# Designing a minibinder for a clostridial Hpt domain

The target was an Hpt domain-containing protein from Clostridia.

Target sequence: MEKETMLSLERLGVDTESALARFMNNGALYEKFLRRFVQDQNYAALTEAVREGRVQDAFAAAHTLKGVSANLSLTRLTESVSEVVEALRAGDLEAARALMPAVEEAYREITAFLRELPA

Starting binder: DEEDFEVNYDADSENAEDQFYDGIVEQLAKGTKKYEEKGMSKESEEEFDRLFRKKFTKAIAKFLKEQQ

Predicted complex (target, then binder):
Amino acid sequence: MEKETMLSLERLGVDTESALARFMNNGALYEKFLRRFVQDQNYAALTEAVREGRVQDAFAAAHTLKGVSANLSLTRLTESVSEVVEALRAGDLEAARALMPAVEEAYREITAFLRELPA
Amino acid sequence: DEEDFEVNYDADSENAEDQFYDGIVEQLAKGTKKYEEKGMSKESEEEFDRLFRKKFTKAIAKFLKEQQ
Repeated sequence: MEKETMLSLERLGVDTESALARFMNNGALYEKFLRRFVQDQNYAALTEAVREGRVQDAFAAAHTLKGVSANLSLTRLTESVSEVVEALRAGDLEAARALMPAVEEAYREITAFLRELPA
Repeated sequence: DEEDFEVNYDADSENAEDQFYDGIVEQLAKGTKKYEEKGMSKESEEEFDRLFRKKFTKAIAKFLKEQQ
């Protein structure tokens, strides 16, 4: 993984040190996981379930997205989606809806960067 | 009721890393559904997340060893 890529990730709040440790310092594999994350369907599933008021489906998508983002060390997304998980655990759909703009911002920010990475 | 963390992929495939990623996400989604079915307590979630991170790290190590 290029040094400039790592610095850009850190500027976006990614904890690259913890991620690389978990990836056995294999930056190439970590970068491949980041690129594959752009195709992850859980964010779309979360937004759809929240929009339609499907609390259980929203929880499943949010918790799955949290798990993926946490293990990729996407700190901003992990923190924002964790709040949605908490609201959905309480069955508080209104609170979850209020928290979704922060999730969207964190998701759009990281995926926009990842889509621009050279092949 | 222990969950087996099993990730299947074709080590000889040119897209083995993508298959591995997809398998990990599938295991996380399946575990999330089981956790949801058993109740959604904060304590159970914290235990799930802790165990998943351990299994994730082990799966990465195993994948890299098989790709040597």

All structures and changes in binding described here were computed, not measured.

## The first helix and the loop beyond it

The first design changed phenylalanine 20 to leucine and glutamate 36 to tyrosine. Phe20 had rested on the target's Phe33, and Glu36 against its Gln56 and Phe59. The pair came out ahead in the prediction and became the incumbent. Both residues kept their partners, while the binder's Tyr35 gained a hydrogen bond to target Arg89. Tyrosine may suit Phe59 better than a carboxylate does, though neither mutation was tested alone.

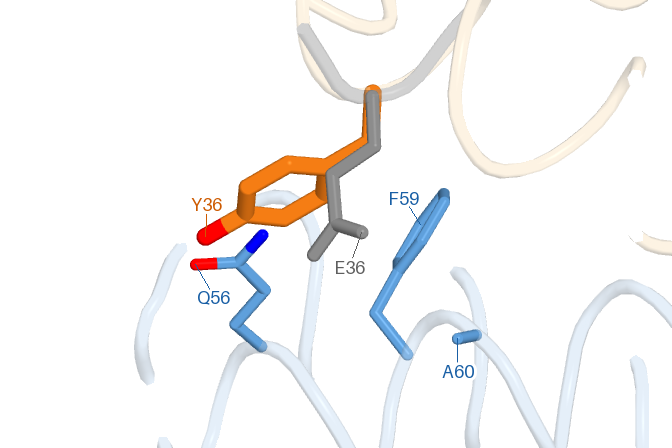
Glutamate 36 to tyrosine beside Gln56, Phe59 and Ala60, with the old side chain gray, the new one orange and target residues blue. These views use one predicted model apiece and draw its polar contacts as dashes; the text goes by what most predictions agree on, which may be fewer bonds.

Next came tyrosine 21 to leucine, alanine 29 to glycine and phenylalanine 52 to leucine. Tyr21 had nestled among the target's Phe33, Arg36, Phe37 and Val68, hydrogen-bonding to Asp40. Ala29 had grazed target Thr64, and Phe52 had covered Gly67 and Asn71. Predicted affinity was far lower. Leu21 retained only Phe33 and Arg36, and Leu52 lost contact. Leucine probably underfilled the site at 21, and glycine may have loosened the helix.

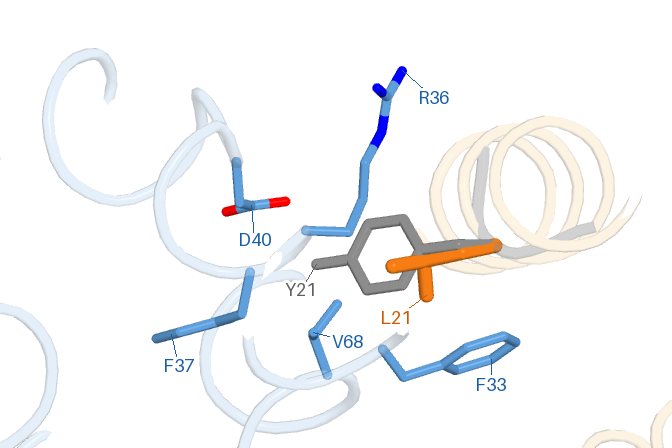
Tyrosine 21 to leucine, with target Phe33, Arg36, Phe37, Asp40 and Val68.

Aspartate 12 to serine was paired with methionine 40 to glycine. Asp12 had no lasting partner, whereas Met40 touched the target's Phe59 and Arg89. The ranking hardly moved. Gly40 preserved a backbone hydrogen bond to Arg89, suggesting that the side chain was dispensable.

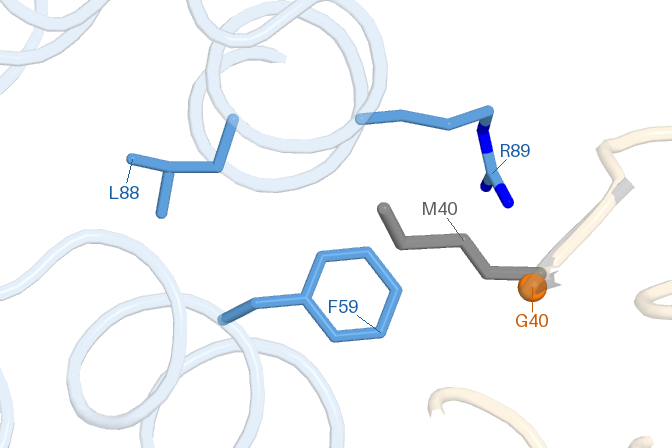
Methionine 40 to glycine near target Phe59, Leu88 and Arg89.

## Along the second helix

Another design combined phenylalanine 48 to glutamate, alanine 61 to glycine and leucine 64 to methionine. On the target, Phe48 had met His63, Ala61 had met Met24, and Leu64 had spanned Met24, Asn26 and Leu29. It ranked lower than the incumbent. Glu48 made no lasting contact, Gly61 only brushed Met24, and Met64 missed Leu29. Thinner nonpolar packing was a plausible cause.

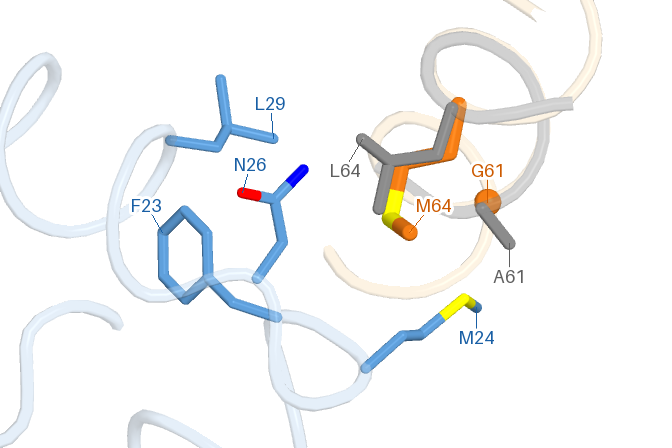
Leucine 64 to methionine and alanine 61 to glycine, with target Phe23, Met24, Asn26 and Leu29.

Aspartate 49 to leucine, arginine 53 to lysine and phenylalanine 56 to tryptophan followed. Asp49 had formed a salt bridge with the target's Lys66, Arg53 had lain against its like-charged Arg22, and Phe56 against Phe23, Phe33 and Asn71. The set was predicted to be tolerated, without gain. Leu49 and Lys53 stayed beside the same partners, and Trp56 additionally reached target Leu72. There appeared to be room for a larger ring.

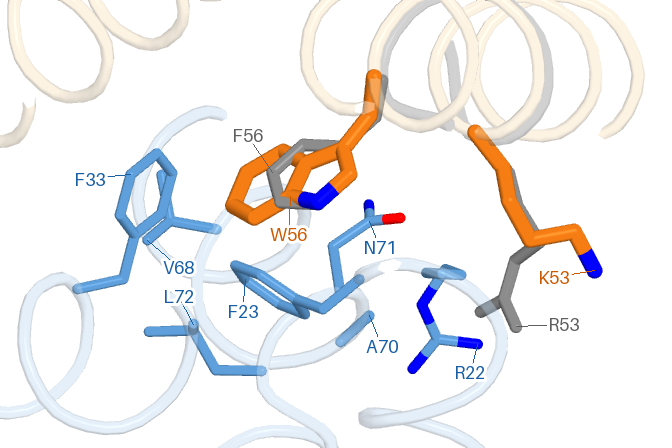
Phenylalanine 56 to tryptophan and arginine 53 to lysine, with target Arg22, Phe23, Phe33, Asn71 and Leu72.

## Around the target's Arg36 and Arg89

Aspartate 22 to tyrosine and lysine 42 to tyrosine replaced residues that formed salt bridges with the target's Arg36 and Glu86, respectively. This design was expected to be a weaker binder. Tyr22 leaned on Arg36, Tyr42 found no partner, and the binder's Met40 lost its backbone bond to target Arg89. Losing these polar links together may have been the cost.

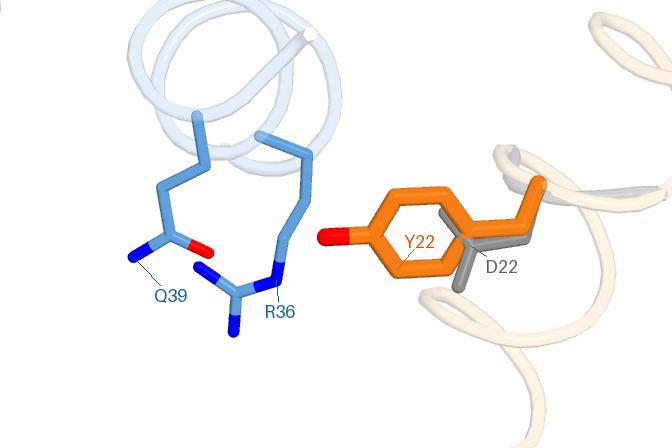
Aspartate 22 to tyrosine beside target Arg36 and Gln39.

Three conservative mutations came next: glutamate 14 to aspartate, tyrosine 21 to phenylalanine and aspartate 22 to glutamate. Glu14 had skimmed the target's Lys32, Tyr21 occupied its site by Phe33 and Phe37, and Asp22 paired with Arg36. Predicted affinity was essentially unchanged. Asp14 lost touch, Glu22 kept the salt bridge, and Phe21 held the packing without hydrogen-bonding to target Asp40. The ring seemed to matter more than its hydroxyl.

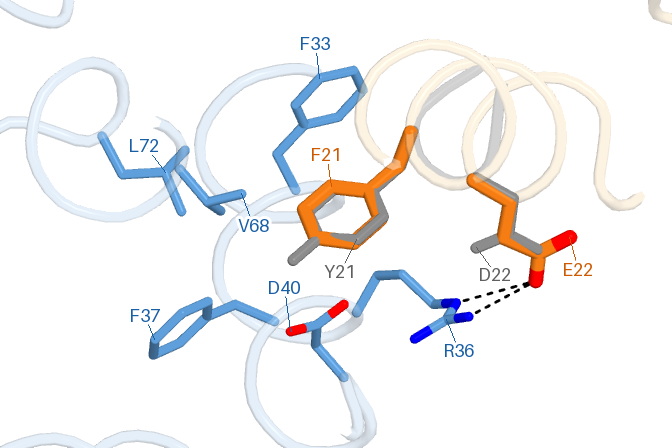
Tyrosine 21 to phenylalanine and aspartate 22 to glutamate, with target Phe33, Arg36, Phe37, Asp40 and Val68.

Tyrosine 21 to aspartate was then tried with glutamate 45 to proline and arginine 53 to lysine. Tyr21 had filled the aromatic site, Glu45 had bonded to the target's His63, Lys66 and Arg89, and Arg53 had adjoined its Arg22. The design fell far behind in the prediction. The binder shifted, leaving Asp21 by target Leu29 and Lys32, while Pro45 lost the polar bonds and Lys53 remained near Arg22. A charge likely suited the aromatic site poorly, and proline may have disrupted the second helix.

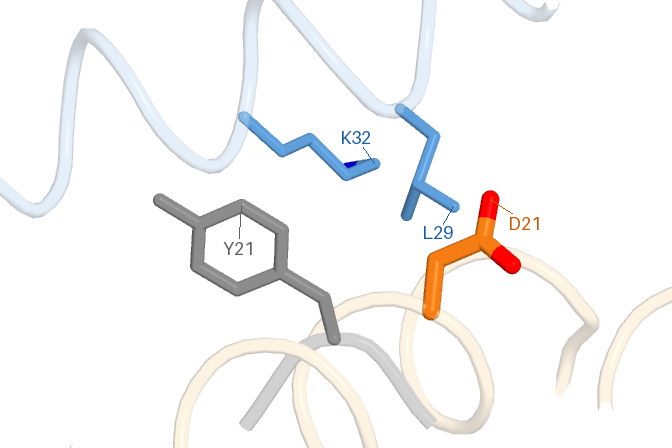
Tyrosine 21 to aspartate near target Leu29 and Lys32, with the old binder overlaid on the new pose.

The following design carried aspartate 18 to glutamate, methionine 40 to glutamate and lysine 42 to glycine. Asp18 had touched the target's Arg36, Met40 its Phe59 and Arg89, and Lys42 its Glu86 and Arg89. It ranked about level with the incumbent. Glu18 formed a salt bridge with Arg36, while Glu40 and Gly42 disengaged. Either those contacts mattered little or the new bridge compensated.

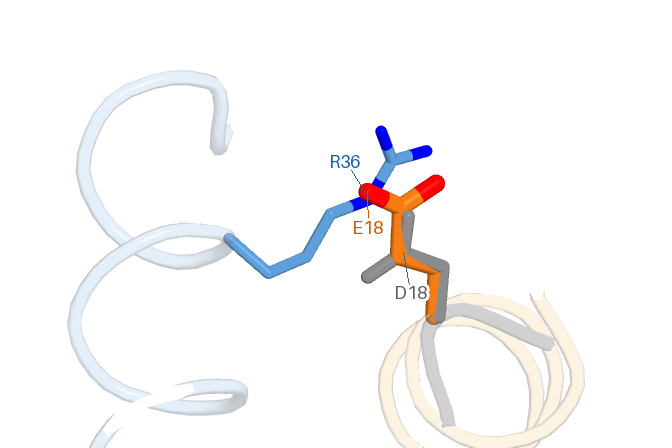
Aspartate 18 to glutamate beside target Arg36.

## Facing the target's Phe59, His63 and Thr64

Alanine 11 to valine, tyrosine 36 to methionine and phenylalanine 48 to threonine were introduced together. Ala11 lay outside the interface, Tyr36 against the target's Gln56 and Phe59, and Phe48 against its His63. Predicted affinity was higher, and this became the incumbent. Val11 remained uninvolved, but Met36 added target Ala60 to its partners. Thr48 only grazed His63, which the binder's Phe52 now contacted, and binder Thr32 gained a hydrogen bond to target Thr64. Slimmer side chains may have let this region settle differently, though no single mutation could be credited.

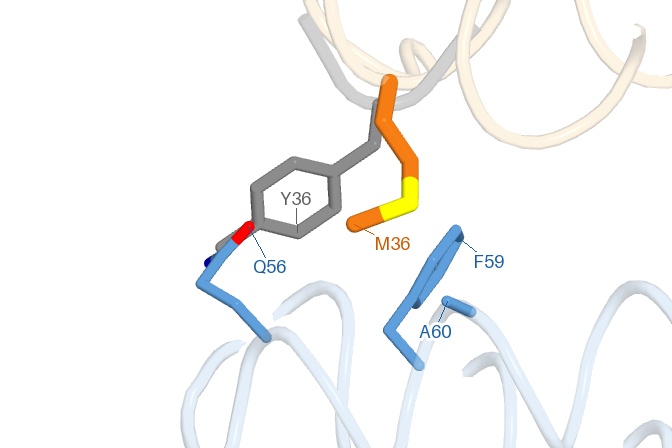
Tyrosine 36 to methionine, with target Gln56, Phe59 and Ala60.

Alanine 29 to aspartate accompanied aspartate 49 to proline. Ala29 had brushed the target's Thr64, and Asp49 had paired with its Lys66. The combination was predicted to be damaging. Asp29 hydrogen-bonded to Thr64, but Pro49 made no contact. Since leucine at 49 had been tolerated, proline straining the helix seemed likelier than the lost salt bridge, although Asp29 could have contributed.

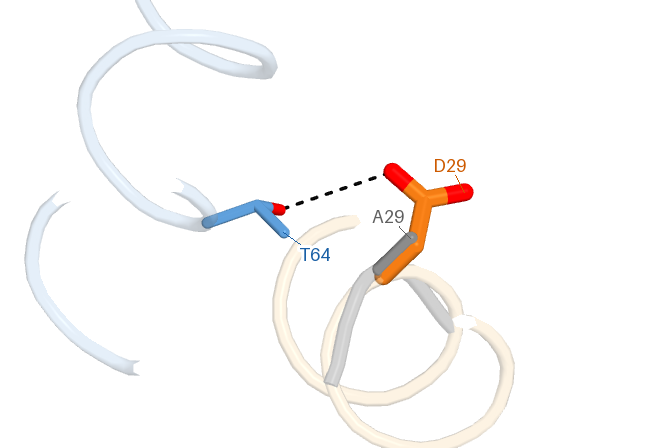
Alanine 29 to aspartate beside target Thr64.

Methionine 40 to glycine returned, now with arginine 53 to serine and threonine 57 to isoleucine. Met40 had contacted the target's Phe59 and Arg89. Arg53 had only skirted its Arg22 and Asn71, and Thr57 its Arg22 and Met24. The prediction showed no real difference. Gly40 again kept the backbone bond, Ser53 stayed marginal, and Ile57 rested on Arg22, apparently to little effect.

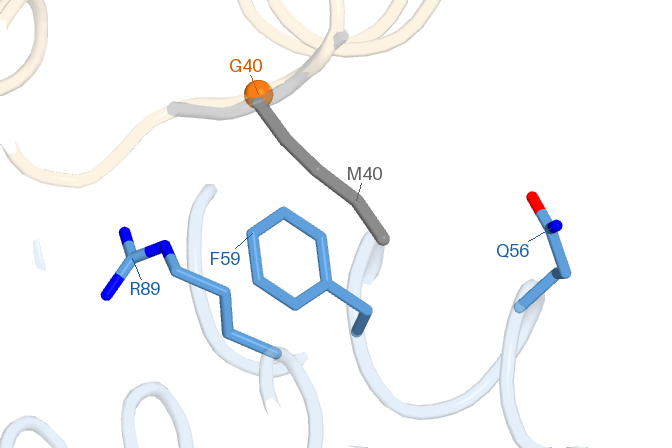
Methionine 40 to glycine near target Gln56, Phe59 and Arg89.

Next were aspartate 22 to tryptophan, methionine 40 to threonine and phenylalanine 52 to asparagine. Their target partners had been Arg36 for Asp22, Phe59 and Arg89 for Met40, and His63 for Phe52. The design was expected to bind about as well as the incumbent. Trp22 moved to target Gln39, Thr40 kept methionine's contacts, and Asn52 just reached Asn71. The binder's Tyr21 also lost target Phe37 and Asp40, though Asp49 and Arg53 gained hydrogen bonds. Neither the bridge at 22 nor the ring at 52 looked essential.

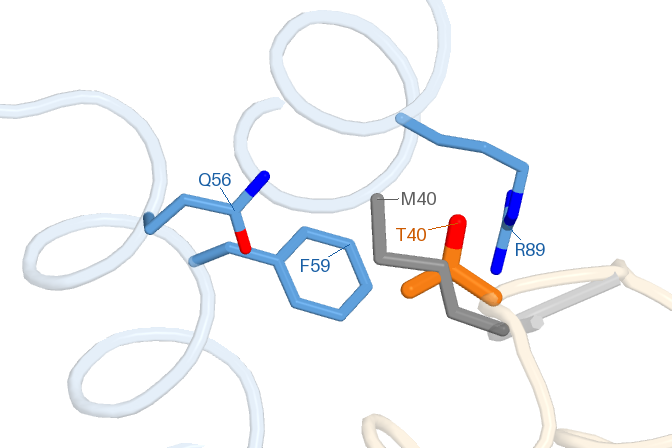
Methionine 40 to threonine, with target Gln56, Phe59 and Arg89.

Aspartate 18 to glutamine, threonine 32 to glutamine and tyrosine 35 to methionine altered a polar network. Asp18 had formed a salt bridge with the target's Arg36, Thr32 had hydrogen-bonded to its His63 and Thr64, and Tyr35 to its Arg89. This design came out behind in the prediction. Gln32 still made hydrogen bonds, but Gln18 lost the salt bridge, and Met35 lay on target Phe59 and His63 without bonding to Arg89. Weaker ties to the arginines may have been responsible.

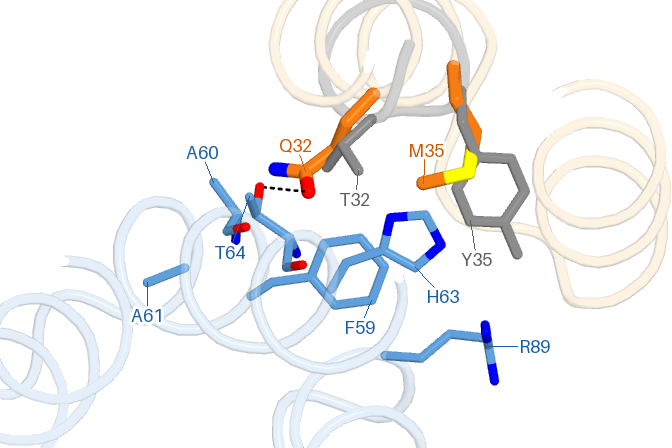
Threonine 32 to glutamine and tyrosine 35 to methionine, with target Phe59, Ala60, His63, Thr64 and Arg89.

## Around the target's Leu29 and Phe33

Glutamate 17 to aspartate was combined with phenylalanine 63 to tyrosine. Both old residues had touched the target's Leu29, and Glu17 also formed a salt bridge with its Lys32. Predicted affinity held steady. Asp17 kept the packing without the bridge, and Tyr63 still covered Leu29, which may have been what counted.

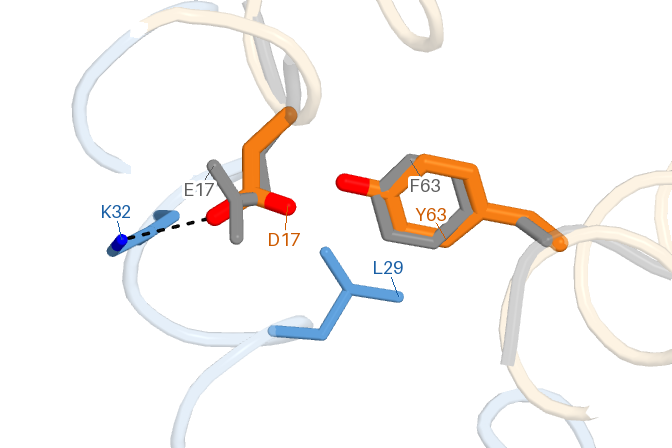
Glutamate 17 to aspartate and phenylalanine 63 to tyrosine beside target Leu29 and Lys32.

Then came lysine 42 to arginine, phenylalanine 63 to glycine and leucine 64 to lysine. Lys42 had paired with the target's Glu86, Phe63 had covered its Leu29, and Leu64 its Met24, Asn26 and Leu29. The result ranked far lower. Arg42 kept the salt bridge, though near like-charged Arg89. Gly63 touched nothing, and Lys64 held only Met24, with a hydrogen bond to its backbone. Stripping nonpolar cover from Leu29 was the likeliest explanation.

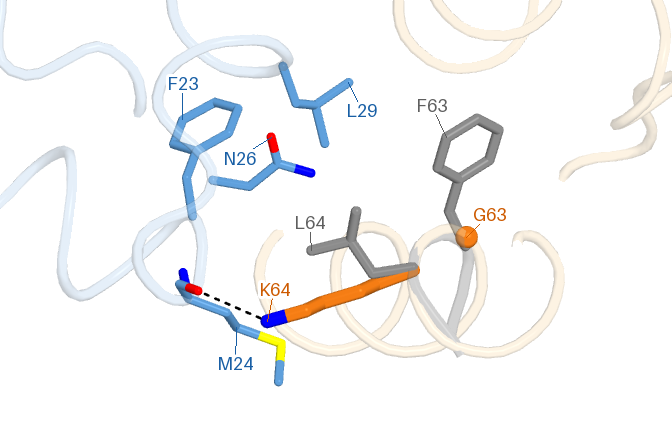
Leucine 64 to lysine and phenylalanine 63 to glycine, with target Phe23, Met24, Asn26 and Leu29.

Another design brought tyrosine 21 to lysine, alanine 29 to methionine and threonine 32 to isoleucine. Tyr21 had sat by the target's Phe33 and Phe37, Ala29 near its Thr64, and Thr32 had hydrogen-bonded to His63 and Thr64. It was expected to be a much weaker binder. The pose slid: Lys21 landed by target Leu29 and Lys32, Met29 took over Phe33, Arg36 and Val68, and Ile32 met Gly67 and Val68. As with aspartate, a charge at 21 seemed unable to hold the helix in place.

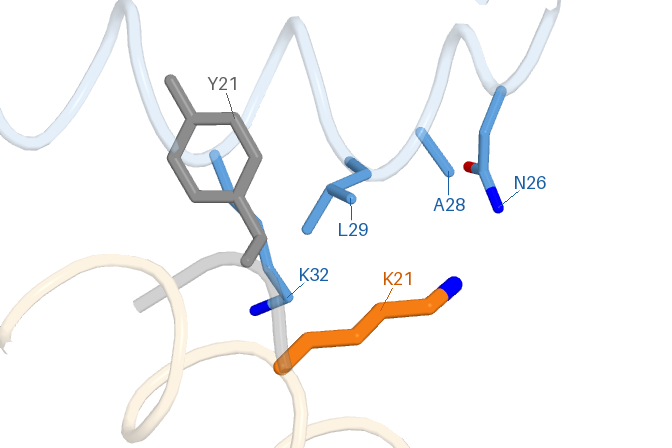
Tyrosine 21 to lysine near target Asn26, Leu29 and Lys32, with the old binder overlaid on the new pose.

## Beside the target's Arg22 and Asn71

Methionine 36 to isoleucine, lysine 42 to leucine and isoleucine 60 to tyrosine followed. Met36 had contacted the target's Gln56, Phe59 and Ala60, Lys42 its Glu86 and Arg89, and Ile60 its Phe23, Leu29 and Phe33. Predicted affinity dropped sharply. Ile36 kept its partners, while Leu42 nearly let go. Tyr60 left Leu29, reaching Arg22 and hydrogen-bonding to Asn71, and the binder's Ile24 lost target Phe33. Tyrosine was probably too bulky for this nonpolar cluster.

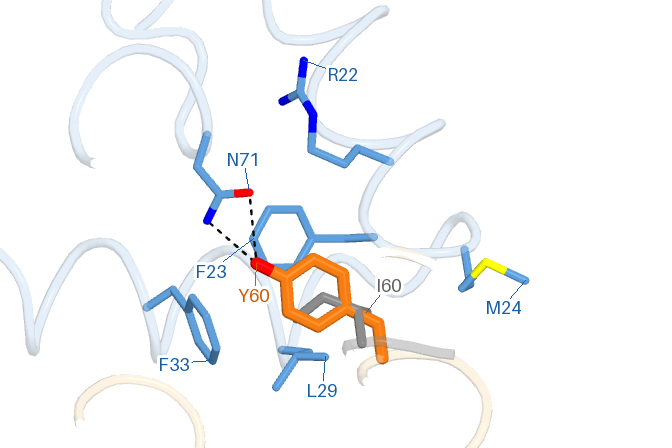
Isoleucine 60 to tyrosine, with target Arg22, Phe23, Leu29, Phe33 and Asn71.

Glutamate 46 to lysine was paired with arginine 53 to serine. Glu46 had no lasting partner, and Arg53 only brushed the target's Arg22 and Asn71. The design ranked alongside the incumbent. Lys46 stayed clear of the target, and Ser53 hydrogen-bonded to Asn71, perhaps too peripherally to matter.

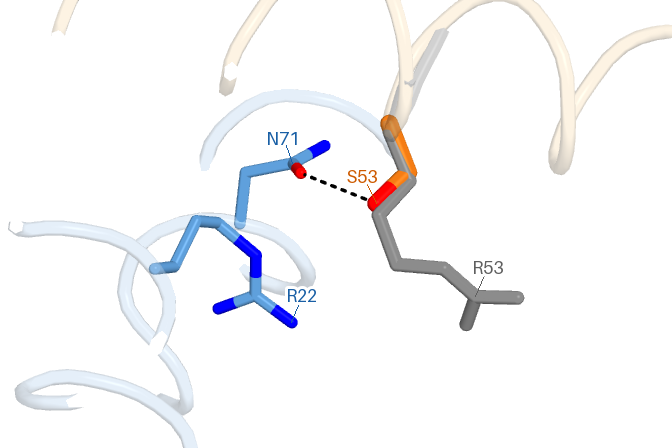
Arginine 53 to serine beside target Arg22 and Asn71.

## What the target wants

The best design was the incumbent carrying Val11, Leu20, Met36 and Thr48. It ranked far higher than the start, and its interface was predicted with confidence.

Final binder: DEEDFEVNYDVDSENAEDQLYDGIVEQLAKGTKKYMEKGMSKESEEETDRLFRKKFTKAIAKFLKEQQ

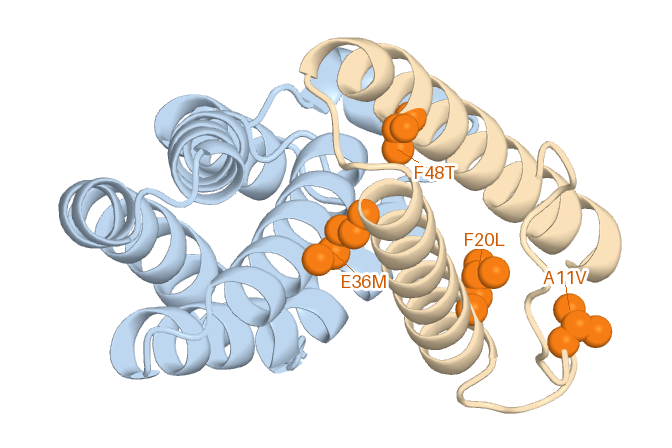
The final complex, with the target pale blue, the binder pale orange and side chains that differ from the start as orange spheres.

Because mutations always came in groups, preferences at single positions were inferences. The predictions favored an aromatic ring at binder position 21, tyrosine or phenylalanine, against the target's Phe33, Phe37 and Val68. They also favored nonpolar cover over its Phe23, Met24, Leu29 and Phe33, supplied by an aromatic at binder 56, isoleucine at 60, an aromatic at 63 and leucine at 64.

Along the target's Phe59 to Thr64, the preferred combination was binder Met36 and Thr48, with Thr32 and Tyr35 providing hydrogen bonds. Acidic binder residues complemented the target's Lys32, Arg36, Lys66 and Arg89, although the salt bridges from 17, 22 and 49 could each be spared. Binder positions 40 and 53 were permissive.

The predictions argued against a charge or a smaller aliphatic side chain at binder 21, a bulky ring at 60, proline within the second helix, and any change that uncovered the target's Leu29.